Interviewer: The target is the MazG putative catalytic core domain-containing protein, a bacterial NTP pyrophosphohydrolase: MDWEKATRIAHAIGRSRLLVFRMTLFRKAADYAHMRVEWQLSTPEERLAMDPARTEAHDTFIEACDMMARCMEDEKEDFSWREELGKDRKEIGDFACYLHLILGLVAR

The starting nanobody, numbered sequentially, is: QVQLVESGGGLVQPGRSLRLSCAASGYISDLNVVAWYRQAPGKQRELVASITIDGRIFYADSVKGRFTISRDNGKNTVYLQMNSLKPEDTAVYYCNVGLGEYWGQGTQVTVSS

Designer: Every structure and binding change here is a computational prediction, not an observation.

Interviewer: What does I53S+G98I do to the nanobody?

Designer: Predicted affinity falls sharply, and the mutant cannot be placed reliably. I53 in CDR2 has no stable contact, while G98 in CDR3 only grazes target F26 and L103. Isoleucine may crowd that spot, but either mutation could be responsible.

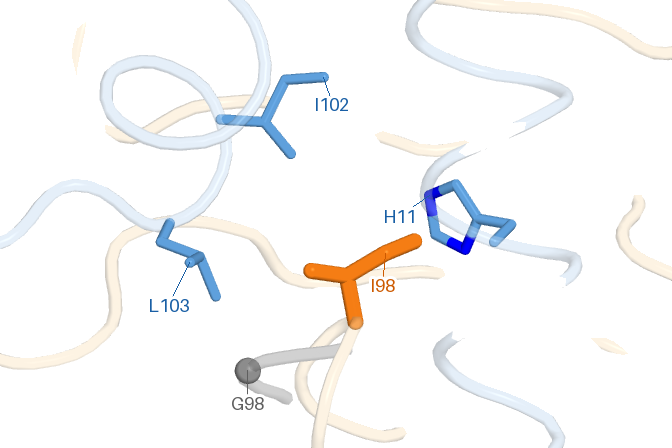
G98I overlaid on the earlier pose near H11, I102 and L103, with the old side chain gray, the new orange and target residues blue. The close-ups each come from a single predicted structure, whose polar contacts are dashed; some don't hold up in repeat predictions, and the text doesn't count them.

Interviewer: And T52V+L99F?

Designer: It is predicted to be damaging, leaving the binding mode uncertain. T52 in CDR2 rests against target W3, and CDR3's L99 nestles among target A10, H11, F26, I102 and L103. That largely hydrophobic pocket may fit leucine better than a rigid ring, though valine also removes a hydroxyl at 52.

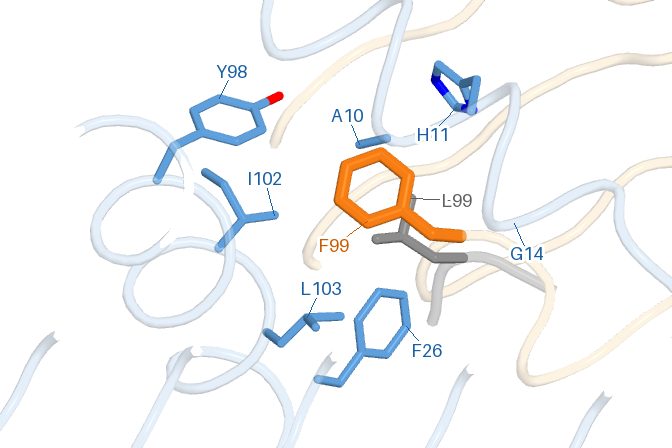
L99F among target A10, H11, F26, I102 and L103.

Interviewer: What about T52Q+F58Y, both in CDR2?

Designer: The mutant is far less likely to bind, by the model. F58 lies along target E4, T7 and R8. Tyrosine adds a hydroxyl there, while glutamine puts a longer polar chain beside target W3. With no dependable structure, I cannot separate their effects.

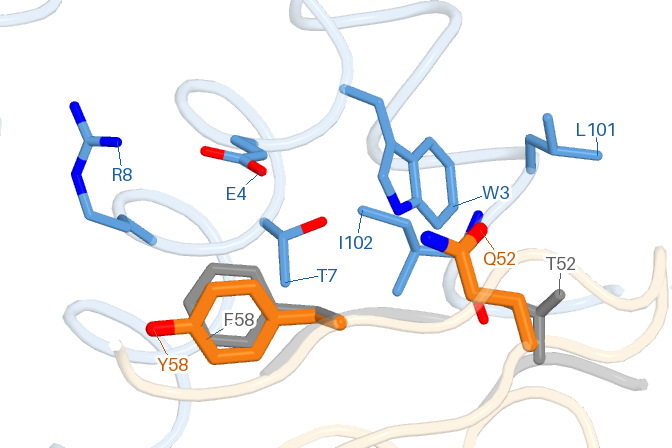
T52Q+F58Y overlaid on the earlier pose, with target W3, E4, T7 and R8.

Interviewer: How does L31F+T52I fare?

Designer: Predicted affinity rises, making this the incumbent. In CDR1, L31 has no lasting contact, but F31 meets target R108. Position 52 trades target W3 for I102, a suitably nonpolar partner for isoleucine. Binder F58 picks up W3, and binder N32 and R45 gain hydrogen bonds involving the backbone, with target L101 and R15 respectively. The credit belongs to the pair.

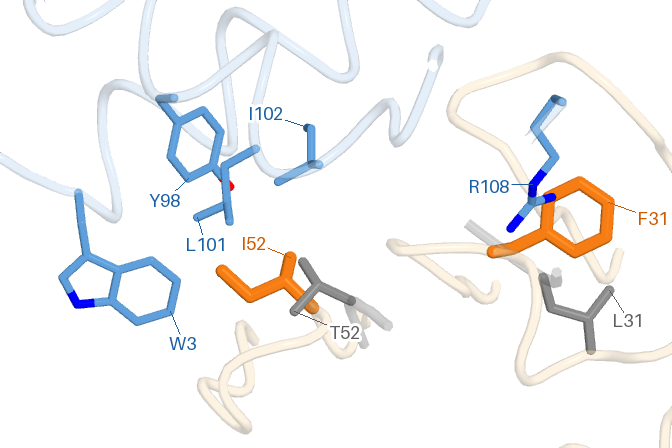
L31F+T52I with target W3, I102 and R108.

Interviewer: On that background, S29G+I53M?

Designer: This is predicted to be advantageous and becomes the incumbent. Direct contacts don't explain it: CDR1 position 29 has no stable partner either way, and methionine loses the touch I53 now has with target L101. The loops may settle differently. Binder N32 swaps packing against target I102 for a hydrogen bond to its backbone. Target W3 loses binder F58 but gains I52 and a hydrogen bond from the I57 backbone.

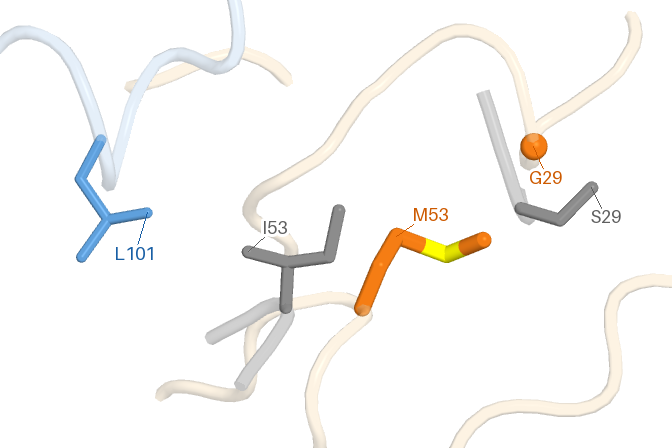
S29G+I53M with target L101.

Interviewer: Now R56Y+L99T?

Designer: Predicted affinity drops steeply, and no clear complex emerges. R56 in CDR2 lies against target W3, where arginine can pair its charge with the aromatic ring. Tyrosine lacks that charge, and the smaller, more polar threonine probably underfills the pocket L99 occupies.

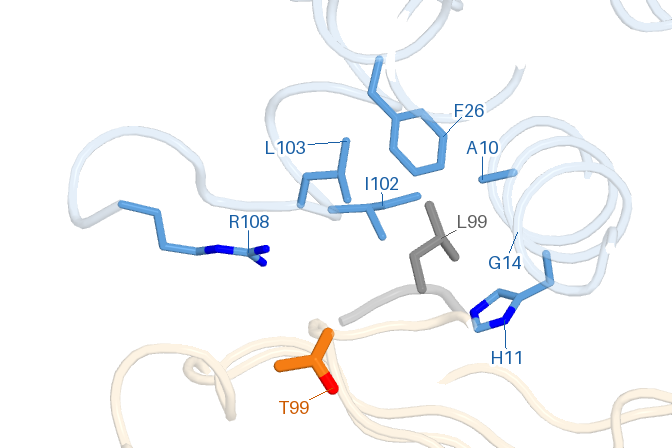
L99T overlaid on the earlier pose, with target A10, H11, F26, I102 and L103.

Interviewer: What happens with S50Y+R56K?

Designer: The model finds binding much less likely and offers no trustworthy arrangement. Binder S50 sits against target H11 and hydrogen-bonds to it, so tyrosine may be too large. Lysine keeps the charge at 56 but lacks arginine's flat end for lying on target W3.

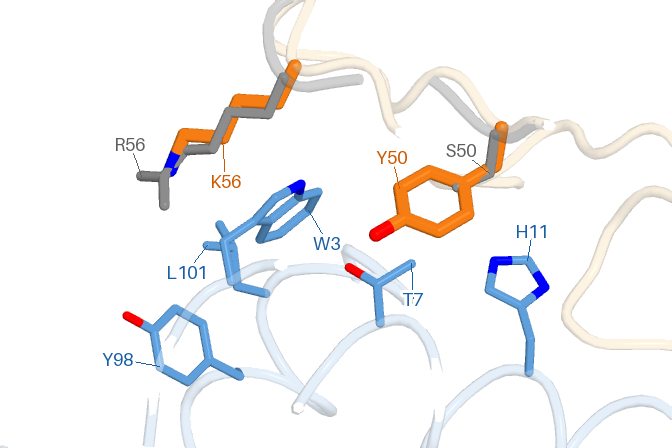
S50Y+R56K overlaid on the earlier pose, with target W3, T7 and H11.

Interviewer: How about I52L+F58Y?

Designer: It is predicted to be highly damaging, conservative as it looks. I52 bridges target W3 and I102, and leucine branches at a different carbon. Tyrosine again adds a hydroxyl beside target E4, T7 and R8. Both sites may be sensitive to shape, but the mutant's contacts are unresolved.

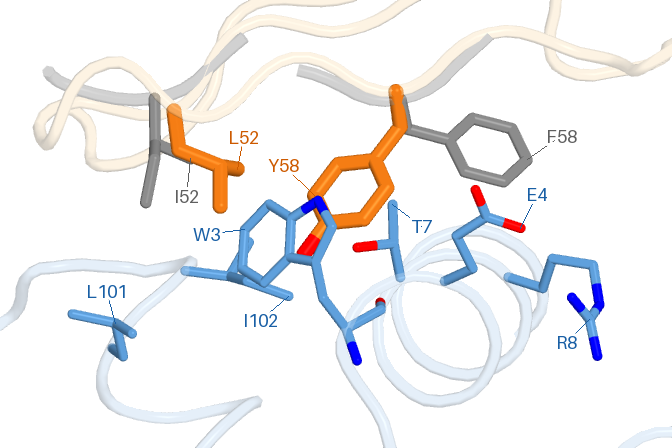
I52L+F58Y overlaid on the earlier pose, with target W3, E4, T7, R8 and I102.

Interviewer: In CDR3, G98T+L99F?

Designer: Predicted affinity falls a long way, with no convincing placement. G98 just brushes target L103, and L99 fills the adjoining pocket. Enlarging both could overcrowd it, and losing glycine may restrict the loop's backbone.

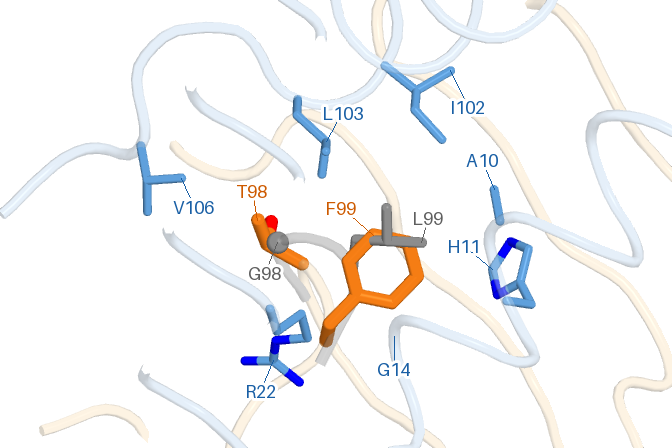
G98T+L99F with target A10, H11, I102 and L103.

Interviewer: And the neighboring pair R56I+I57V?

Designer: This mutant is much less likely to bind, by the model, and its orientation is unclear. Both residues engage target W3. I57 uses its backbone, which valine retains, so I suspect the loss of arginine's reach, though that is only an inference.

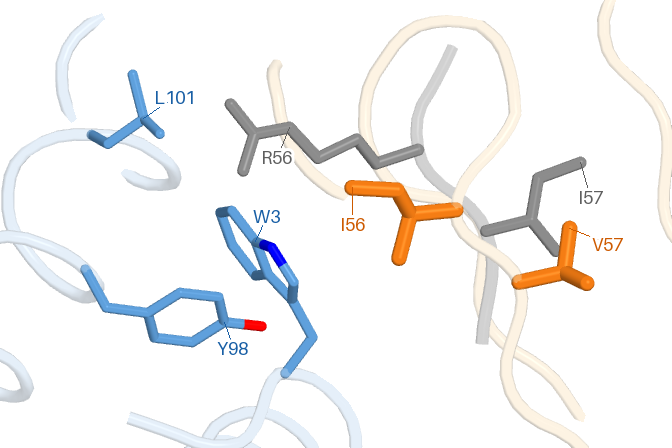
R56I+I57V with target W3, Y98 and L101.

Interviewer: What comes of S50I+F58S?

Designer: A large fall in predicted affinity, without a credible complex. Isoleucine cannot make serine's hydrogen bond to target H11, and serine at 58 removes the ring covering target E4, T7 and R8. Either could loosen the hold on that helix.

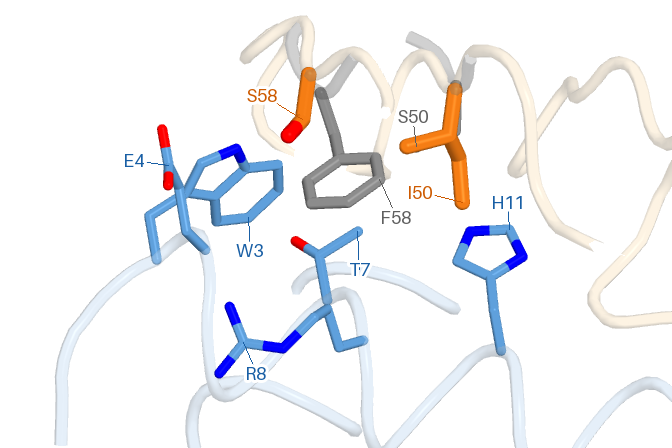
S50I+F58S overlaid on the earlier pose, with target E4, T7, R8 and H11.

Interviewer: What about F31M+R56P?

Designer: The pair is predicted to be severely damaging, and the mutant finds no definite position. F31 has no persistent contact in this incumbent, so proline is the likelier cause. It removes the arginine against target W3 and constrains CDR2's backbone.

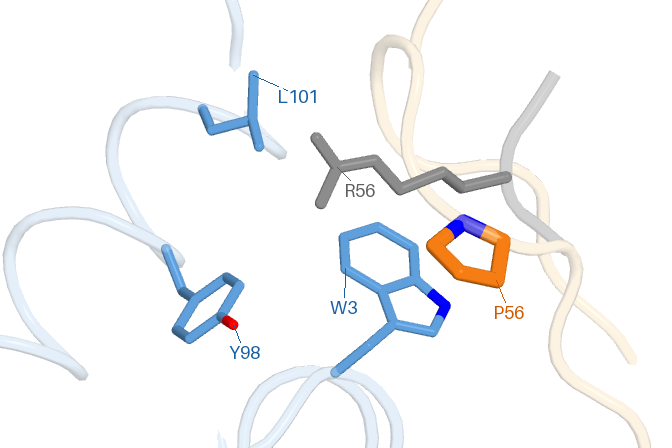
R56P overlaid on the earlier pose, with target W3, Y98 and L101.

Interviewer: How does I52F+R56L do?

Designer: Binding becomes far less likely, by the model, with no reliable geometry. Phenylalanine may be too bulky where I52 meets target W3 and I102, and leucine lacks R56's length and charge. Hydrophobicity alone does not seem to satisfy this patch.

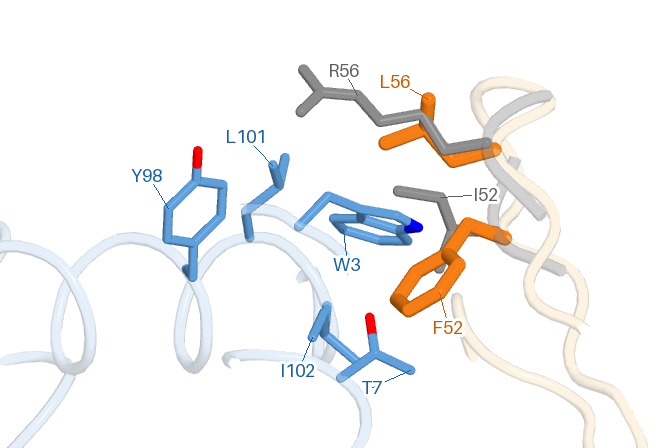
I52F+R56L overlaid on the earlier pose, with target W3, Y98 and I102.

Interviewer: And I52L+L99E?

Designer: Predicted affinity plunges, and the docking is uncertain. Glutamate would bring a charge into L99's pocket beside target F26, I102 and L103, where shedding water is costly. Leucine also reshapes the side chain facing target W3, so both may contribute.

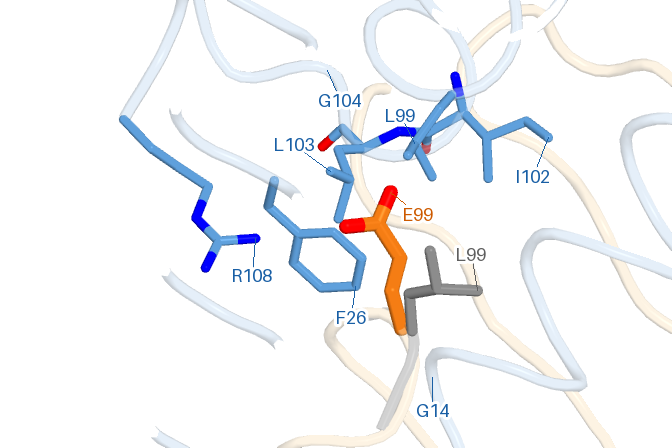
L99E overlaid on the earlier pose, with target F26, I102 and L103.

Interviewer: What is the verdict on S50D+F58L?

Designer: It is predicted to be very damaging, with no well-defined complex. Aspartate can hydrogen-bond to histidine, but may be too large or too charged for serine's place at target H11. Leucine stays nonpolar yet lacks F58's flat face along target E4, T7 and R8.

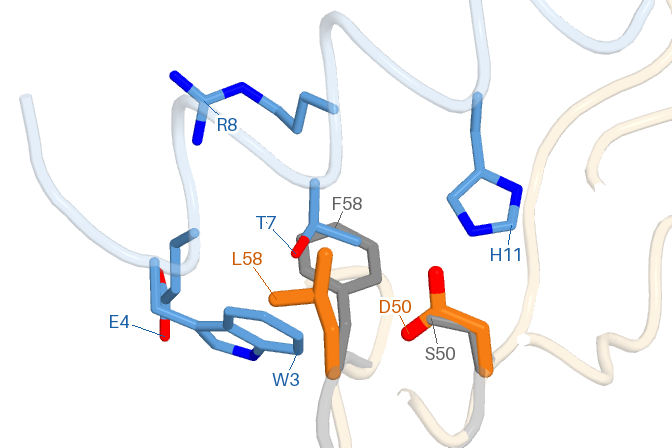
S50D+F58L overlaid on the earlier pose, with target E4, T7, R8 and H11.

Interviewer: What does N32V+F58S do?

Designer: The model makes it far less likely to bind and cannot seat it convincingly. N32 in CDR1 hydrogen-bonds to the backbone of target L101 and I102 and touches G104. Valine's side chain cannot form such bonds at that helix end, and serine again strips away the ring at 58.

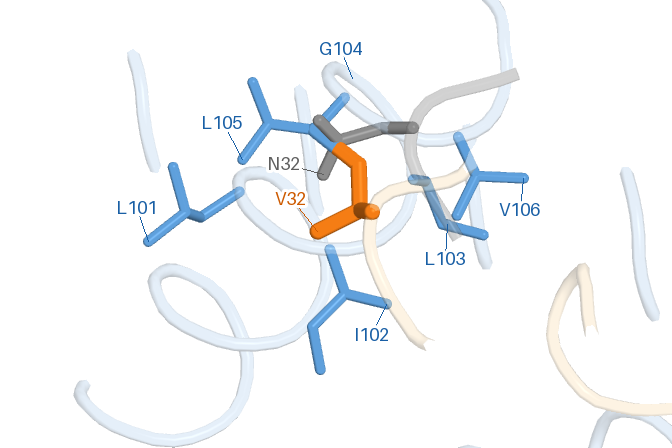
N32V with target L101, I102 and G104.

Interviewer: And F58Y+L99F together?

Designer: Predicted affinity is much lower, and the new contacts cannot be trusted. This enlarges both the ring along target E4, T7 and R8 and the residue in the pocket by target F26. Each mutation appears only in losing mutants, although never alone.

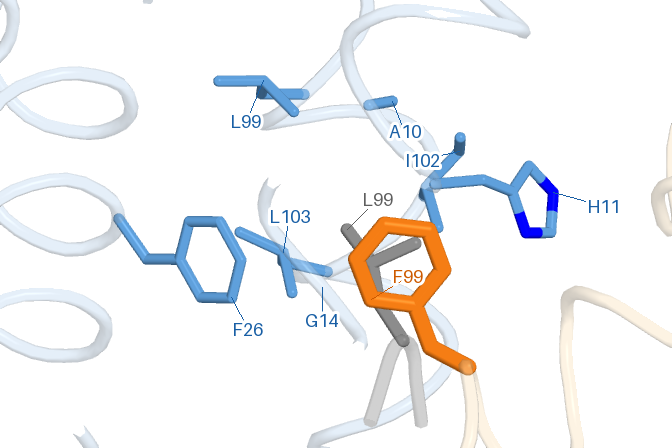
L99F with target A10, H11, F26, I102 and L103.

Interviewer: In CDR1, F31N+V33I?

Designer: It is predicted to be strongly damaging. Position 31 has no steady partner before or after, while I33 keeps valine's contact with target I102 and adds H11. Binder D30 gains target A107, and binder W103 loses target R15. The extra methyl might shift the nanobody, but these contacts don't explain so large a loss.

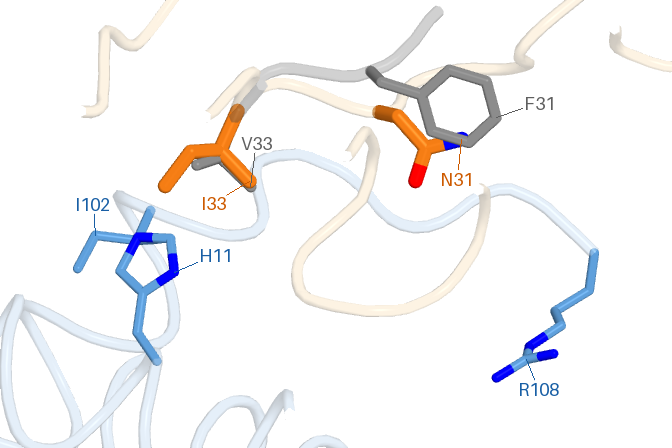
F31N+V33I with target H11, I102 and R108.

Interviewer: Which design is best overall?

Designer: The incumbent carrying S29G+L31F+T52I+I53M. It is predicted to bind far better than the start, with moderate confidence in its interface: QVQLVESGGGLVQPGRSLRLSCAASGYIGDFNVVAWYRQAPGKQRELVASIIMDGRIFYADSVKGRFTISRDNGKNTVYLQMNSLKPEDTAVYYCNVGLGEYWGQGTQVTVSS

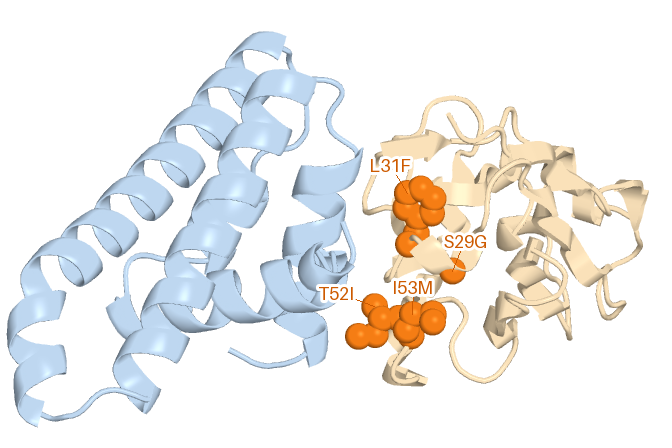
The final complex, target pale blue and binder pale orange, with side chains that differ from the start as orange spheres.

Interviewer: What does this target want from a binder?

Designer: The predictions favor a closely fitted leucine at binder position 99, in the pocket of target A10, H11, F26, I102 and L103, with glycine beside it at 98. Around target W3 they favor isoleucine at 52, arginine at 56 and a backbone hydrogen bond from 57. Binder F58 covers target E4, T7 and R8, and framework K64 forms a salt bridge with E4.

Target H11 takes hydrogen bonds from a small serine at 50 and framework Y37, with binder L47 alongside. Binder N32 supplies an amide for the target backbone at L101 and I102, while V33 rests on I102. Binder W103 meets target R15, and the G100 backbone bonds to target R22.

The predictions argue against extra bulk at 50 or 98, a ring or polar group at 99, and replacing N32, R56 or F58, even with close relatives. Because every mutant changes a pair, these preferences for single positions remain inferences.